# A nanobody against a Burkholderiaceae methyltransferase

The target, a class I SAM-dependent methyltransferase from Burkholderiaceae, or possibly one domain of it: MEAQLLSTNHRTGDLSRQYDRFPDSYAQDAQDQNQDSSRLFHSLVPGDLTGLTVLDIGCGAGDDLHALGARGATLFGVEPSAQLCELARRRNPGATIVQASGESLPFDDQVFDVIVSKWALQTSPDLAAILAEIERTMVPGGSLVVLTKHPLRQYLEKIDTFGHGVDYFVQQVVASRIFDGQITLYEPTRTLQAYLSPNFLRVFDLRSFHEGSEFPAAQQLNGDTYPTYFALHALKR

The starting nanobody: QVQLVESGGGLVQAGGSLRLSCAASGFTFEDYEMAWYRQAPGKEREWVAAIENGTGITKYADSVKGRFTISRDNAKNTVYLQMNSLKPEDTAVYYCYVVETRRYWGQGTQVTVSA

The two are predicted to dock like this:
């Protein structure tokens, strides 16, 4: 099998739409397997969101939006999958859900007090565009909370896919097998600096950074323990 | 083009009541949460109350809970604020508010509560 096939066969748009094929059971399975990361993510978001407008980038089936709505927020979500948007609307009838991707948000400048994204940014090959849209649409002093796949995990998945001798600094699309191999997702790799770039740190005051590991996502490398995700909280200057 | 037009402000004695209205146009009113803010002289604009689109759930700032009631009539594209047991500290310009593609504000309506 040619190891390069995965890196050349997928486009950004194709990758974001791979979720269109998954039924309601996908949302429940994600909920069941991501409890520790979800707990951390929600602990970084302010406990009382009354009077605040919140955007969830890559809101999926809307589970996080539902939890944030309980904190009093005015809720917005963007999700490129039409099927997941429909689920999100049913779960959050008081929210505004728009079918869109994070690289081009259908909102004007300085709309949101809080922007969150959980397990979504890893699917985009143009992270810089998403970060630029986050900056543009967030109010000054606004809060950003991100939880996403760890670049070290992606590098290890690259080694597992292509063998040793791979380059951490080169973006490649790798296969990520989740839910005990039942679902294969294709995701671009990236560096930690792509998230914590000089431009990001110029605009955002990084308040906290956390790494974590979730069983069974830690299965792949001879029993080694490695970070499967990171989370950050930052304030827009 | 989004427009929000408030009405119903005025002068009222402490303990009295007023009902504010906000007529909305230029967007699909029923799809958006509507809110009221207020701004007293020399102070920052503060959130007062909100009413959700689909569920109709209402939310209130602590300073007005139990005294103010927000409601909406989707057939008339109108949001209301019933203000009871008014206090001098409720004196402010009251603004209707929505987030659609951007933050939109009405022109405001003055509420003055005399001692």
């Amino acid at each position: 099998m040619e190891a390069q096939l995965l890196s050349t066969n997928h486009r950004t748009g194709d990758l974001s739409r791979q979720y269109d094929r998954f039924p309601d059971s996908y949302a429940q399975d994600a909920q069941d397997q991501n409890q520790d990361s979800s707990r951390l993510f929600h602990s970084l978001v302010p406990g009382d969101l009354t009077g605040l407008t919140v955007l969830d980038i890559g809101c999926g089936a809307g589970d996080d939006l539902h939890a944030l709505g309980a904190r009093g927020a005015t809720l917005f979500g963007v999700e490129p999958s039409a099927q997941l948007c429909e689920l999100a609307r049913r779960r959050n009838p008081g929210a505004t859900i728009v079918q869109a991707s994070g690289e081009s948000l259908p909102f004007d400048d300085q709309v949101f007090d809080v922007i969150v994204s959980k397990w979504a940014l890893q699917t985009s090959p143009d992270l810089a565009a998403i970060l630029a849209e986050i900056e543009r649409t967030m109010v000054p002093g606004g809060s950003l909370v991100v939880l996403t796949k760890h670049p070290l995990r992606q590098y290890l998945e690259k080694i597992d896919t292509f063998g040793h001798g791979v380059d951490y600094f080169v973006q490649q699309v790798v296969a990520s097998r989740i839910f005990d191999g039942q679902i294969t997702l294709y995701e671009p790799t990236r560096t930690l600096q792509a998230y914590l770039s000089p431009n990001f740190l110029r605009v955002f005051d990084l308040r906290s950074f956390h790494e974590g590991s979730e069983f069974p996502a830690a299965q792949q490398l001879n029993g080694d323990t490695y970070p499967t995700y990171f989370a950050l909280h930052a304030l827009k200057r | 083009q989004v427009q929000l037009v408030e009405s119903g402000g005025g002068l009222v004695q402490a303990g009295g009541s007023l009902r504010l209205s906000c007529a909305a146009s230029g967007f699909t009113f029923e799809d958006y949460e509507m809110a009221w803010y207020r701004q007293a002289p020399g102070k920052e604009r503060e959130w007062v109350a909100a009413i959700e689109n689909g569920t109709g759930i209402t939310k209130y700032a602590d300073s007005v809970k139990g005294r103010f009631t927000i409601s909406r009539d989707n057939a008339k594209n109108t949001v209301y604020l019933q203000m009871n047991s008014l206090k001098p500290e409720d004196t402010a310009v009251y603004y209707c508010y929505v987030v659609e593609t951007r933050r939109y504000w009405g022109q405001g309506t003055q509420v003055t509560v005399s001692a």

The site comprises strand residues Thr53, Thr74, Phe76 and Thr96 of the target and neighboring loops around Gly51, Gly72, Gly94 and Asp108–Asp113. All structures and binding effects described here are inferred by computation, not observed. Nanobody numbering is sequential, and each round is compared with the incumbent, the best design so far.

## The CDR2 and CDR3 loops

The first round tests K59N. Lys59, in CDR2, lies against the target's Gly72 and hydrogen-bonds to the backbone of Gly72 and Ala73. The substitution is predicted to be deleterious. No reliable binding mode emerges, perhaps because asparagine is too short to reach those backbone groups.

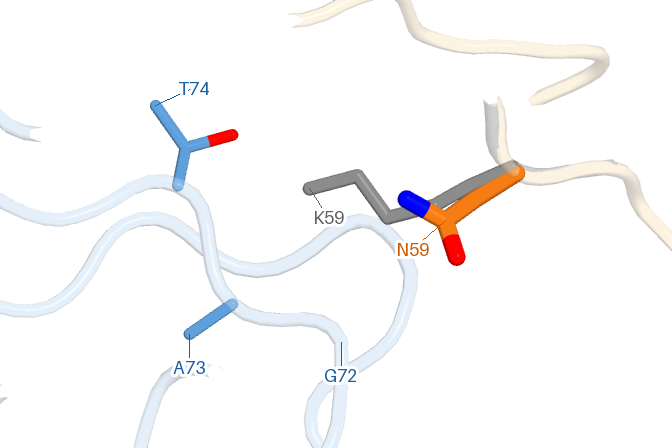
K59N overlaid on the incumbent's pose near target Gly72, Ala73 and Thr74, with the old side chain gray, the new one orange and target residues blue. These views use one predicted model apiece and draw its polar contacts as dashes; a bond that most other predictions lack is treated as absent in the text.

E100D shortens a CDR3 glutamate that only grazes the target's Phe76 and Phe107. This is predicted to be deleterious, and the variant's placement is uncertain. Such light contacts do little to explain the loss.

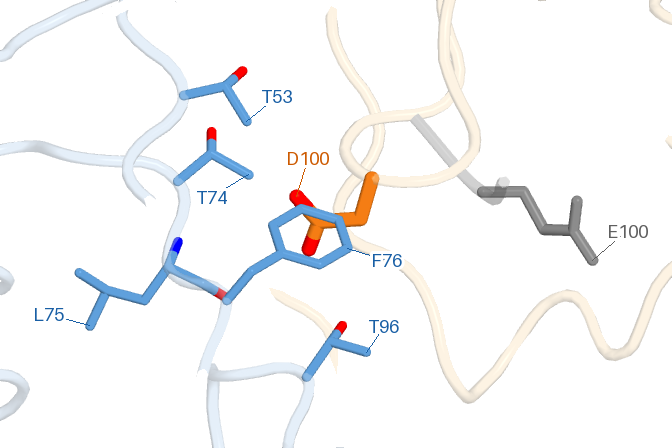
E100D overlaid on the incumbent's pose near target Thr53, Thr74, Leu75, Phe76 and Thr96.

In CDR2, T55N replaces a threonine resting on the target's Pro93. The change is predicted to be beneficial and is carried forward. Asn55 merely brushes Pro93 and Gly94, so the contacts offer no clear reason, though an unbranched polar residue may suit this turn.

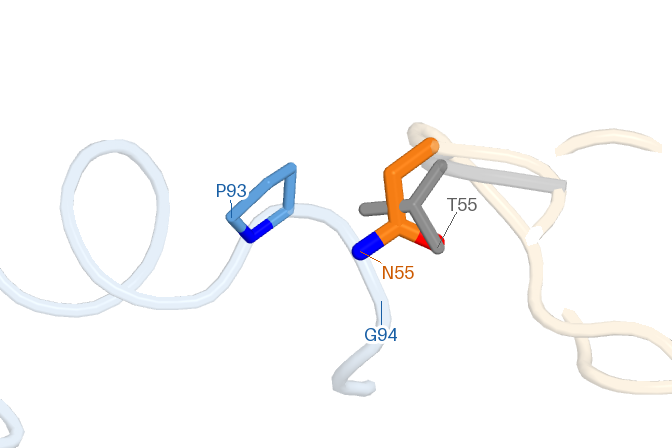
T55N beside target Pro93 and Gly94.

T101M alters a CDR3 residue whose backbone hydrogen-bonds to that of the target's Asp108. It is predicted to be strongly deleterious. The variant cannot be placed with confidence. Methionine has the same backbone groups, but losing threonine's compact, branched shape may disturb the loop that presents them.

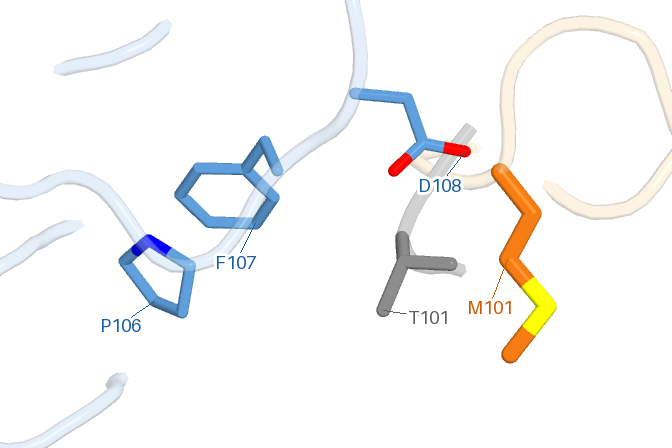
T101M overlaid on the incumbent's pose near target Pro106, Phe107 and Asp108.

Nearby, R103M replaces an arginine that forms a salt bridge with the target's Asp113 and a hydrogen bond to the backbone of Val111. This too is predicted to be strongly deleterious, leaving no dependable pose. Methionine offers length but neither charge nor a side-chain hydrogen-bond donor, which probably accounts for the loss.

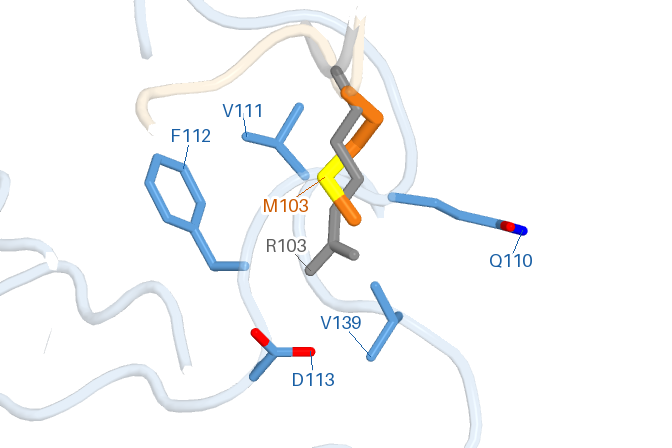
R103M overlaid on the incumbent's pose near target Gln110, Val111, Phe112, Asp113 and Val139.

N53I returns to CDR2, where Asn53 sits against the target's Gly94 and hydrogen-bonds to the backbone of Ala95. The effect is predicted to be severely deleterious. No convincing complex results, plausibly because isoleucine brings hydrocarbon to a backbone group that needs a polar partner.

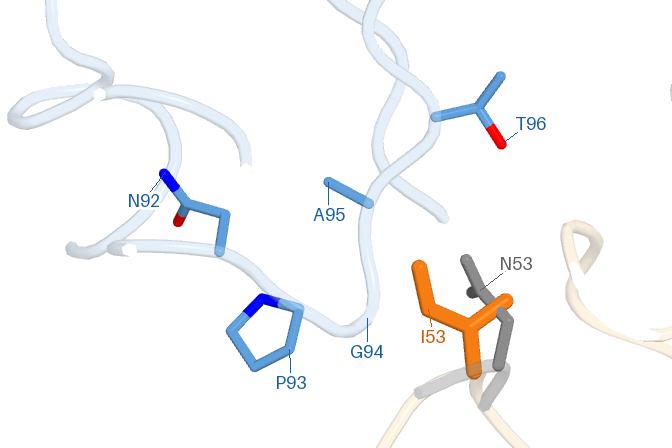
N53I overlaid on the incumbent's pose near target Asn92 through Thr96.

K59Y puts an aromatic ring in place of the lysine bonded to the target's Gly72–Ala73 backbone. It is predicted to be neutral, and the incumbent stays. The nanobody adopts a different pose, with Tyr59 against target Asp14, Leu15, Arg17 and Gln18 and hydrogen-bonded to the backbone of the last two. These contacts may compensate for those lost, so the tie does not show that tyrosine fits the original site.

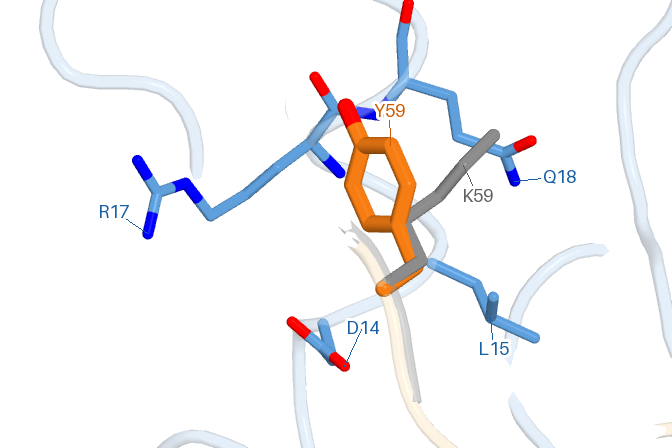
K59Y near target Asp14, Leu15, Arg17 and Gln18, with the incumbent overlaid on the new pose.

R102H changes a CDR3 arginine lying against the target's Asp108. Again the substitution is predicted to be neutral and is not kept. This pose also differs: His102 meets target Leu52, Gly142 and Ser143 and hydrogen-bonds to Ser143. Histidine seems to support an alternative arrangement without taking over arginine's role.

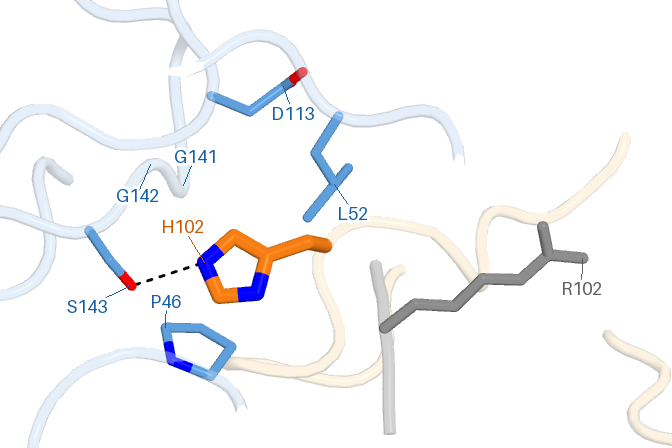
R102H near target Pro46, Leu52, Asp113 and Gly141 through Ser143, with the incumbent overlaid on the new pose.

## The target's strands and their flanking loops

Y32S removes a CDR1 ring that covers the target's Phe76 and Thr96. The substitution is predicted to be strongly deleterious. The binding mode becomes uncertain, probably because serine is too small to cover this partly aromatic surface.

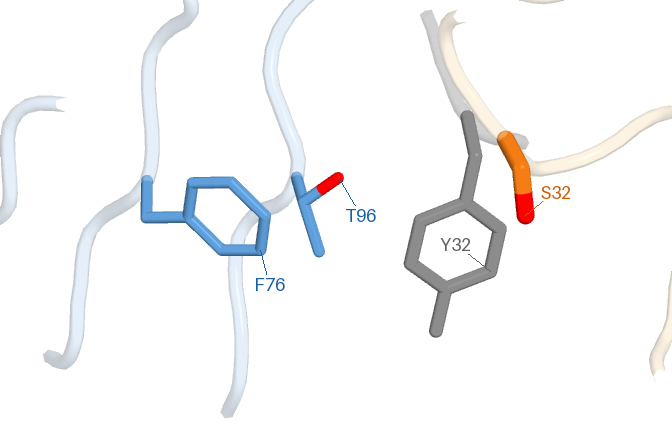
Y32S beside target Phe76 and Thr96.

R102K keeps the positive charge of the nanobody arginine next to the target's Asp108. The change is predicted to be strongly deleterious, with no reliable pose. Charge alone appears insufficient, and arginine's broad, flat guanidinium group may matter in this orientation.

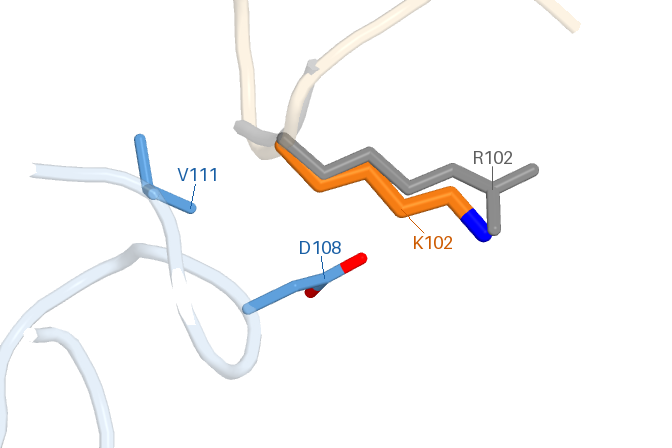
R102K overlaid on the incumbent's pose near target Asp108 and Val111.

In CDR3, V99T exchanges a methyl for a hydroxyl on a valine nestled against the target's Thr53 and Phe76. It is predicted to be severely deleterious. No trustworthy complex is found. Since the two side chains are similar in shape, the likely cost is burying a polar group against a hydrophobic patch.

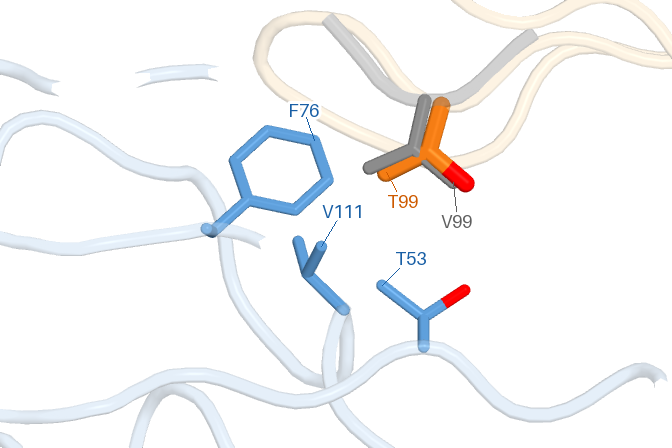
V99T beside target Thr53, Phe76 and Val111.

N53Y replaces the CDR2 asparagine that contacts the target's Gly94 and Ala95. This is predicted to be strongly deleterious, and again no pose is credible. Tyrosine can hydrogen-bond, but its hydroxyl lies far out on a bulky ring. Together with the isoleucine result, this suggests a need for a short polar side chain.

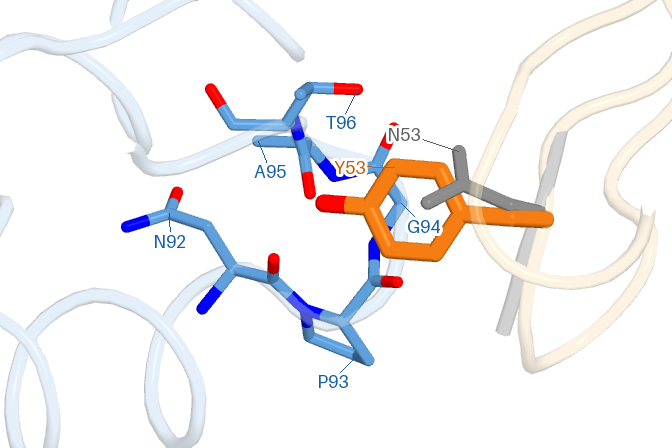
N53Y overlaid on the incumbent's pose near target Asn92 through Thr96.

D31G removes the side chain of a CDR1 aspartate whose backbone hydrogen-bonds to the target's Thr96. The substitution is predicted to be strongly beneficial and joins T55N in the incumbent. Gly31 makes the same bond, so the contacts do not explain the gain. Glycine may let the loop settle more comfortably, or losing a negative charge may help.

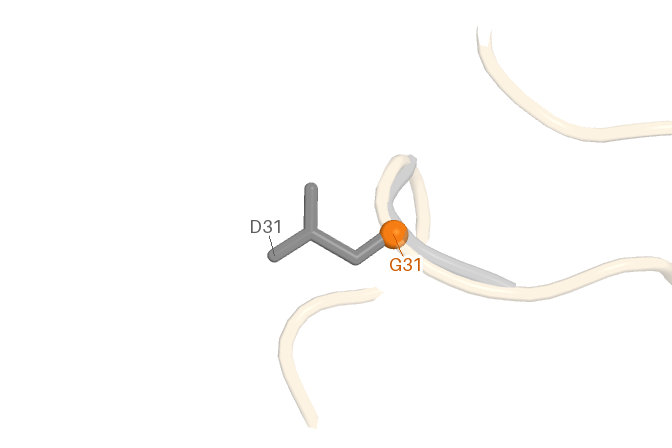
D31G, with no target residue close enough to be drawn.

R102T puts a short, uncharged residue in place of the CDR3 arginine against the target's Asp108. Its effect is predicted to be strongly deleterious, and the variant has no well-defined pose. Threonine probably lacks the reach for this contact, and none of the three replacements tried here preserves the original arrangement with confidence.

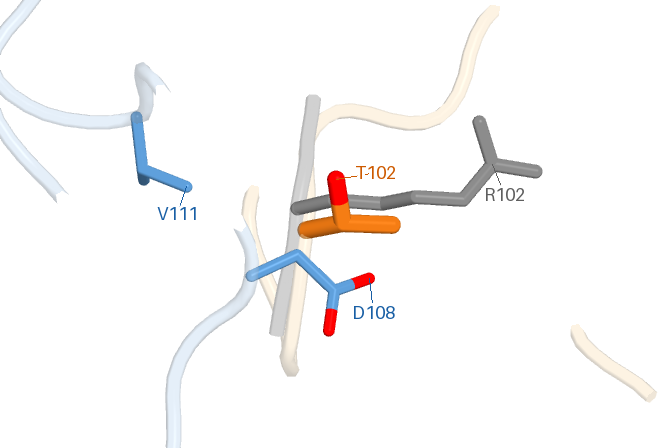
R102T beside target Asp108 and Val111.

E52Q removes the charge from a CDR2 glutamate lying against the target's Gly94. It is predicted to be neutral, so the incumbent keeps glutamate. Gln52 makes the same contact, while the nanobody's framework Tyr37 gains a hydrogen bond to the backbone of target Gly51. The charge at position 52 appears dispensable.

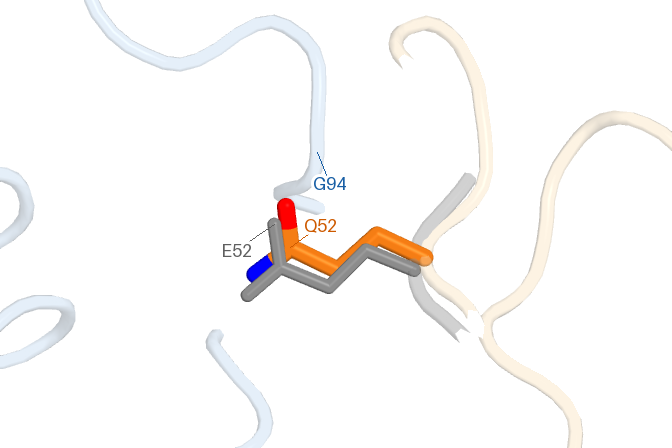
E52Q beside target Gly94.

## The interface as a whole

The best design, D31G/T55N, is predicted to bind far better than the starting nanobody, although its modelled interface is only moderately confident.

Its sequence: QVQLVESGGGLVQAGGSLRLSCAASGFTFEGYEMAWYRQAPGKEREWVAAIENGNGITKYADSVKGRFTISRDNAKNTVYLQMNSLKPEDTAVYYCYVVETRRYWGQGTQVTVSA

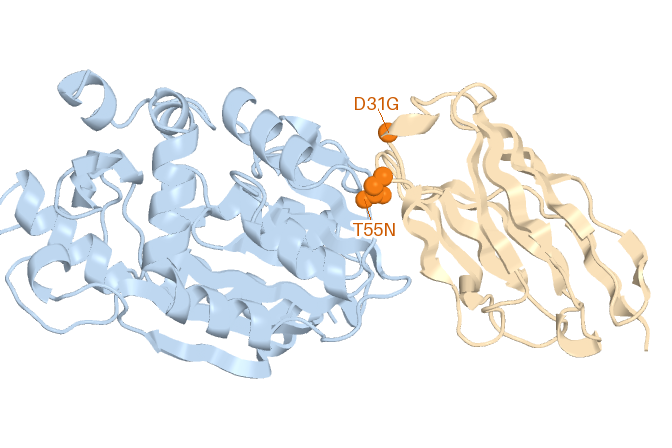
The whole final complex, with the target pale blue, the nanobody pale orange and the side chains that differ from the start as orange spheres.

The predictions favor a binder that covers the target's Phe76 with an aromatic ring at position 32 and a small hydrophobic side chain at 99. Around that patch, they favor polar groups of the proper reach: nanobody Asn53 for the target's Ala95 backbone, Lys59 for the Gly72–Ala73 backbone, and Arg103 for Val111 and Asp113. CDR3 does best keeping Glu100, along with Thr101 and Arg102 beside target Asp108. Nanobody Glu33 and Trp47 also contact the target, at Thr74 and Thr50–Gly51 respectively, but remain untested.

The predicted gains come from glycine at binder position 31 and asparagine at 55, neither of which adds a hydrogen bond to the target. The predictions argue against shrinking the ring at 32, making 99 polar, placing bulky or hydrophobic residues at 53, and removing the charge at 103. They also discourage assuming that similar residues are interchangeable, whether aspartate for Glu100 or lysine for Arg102.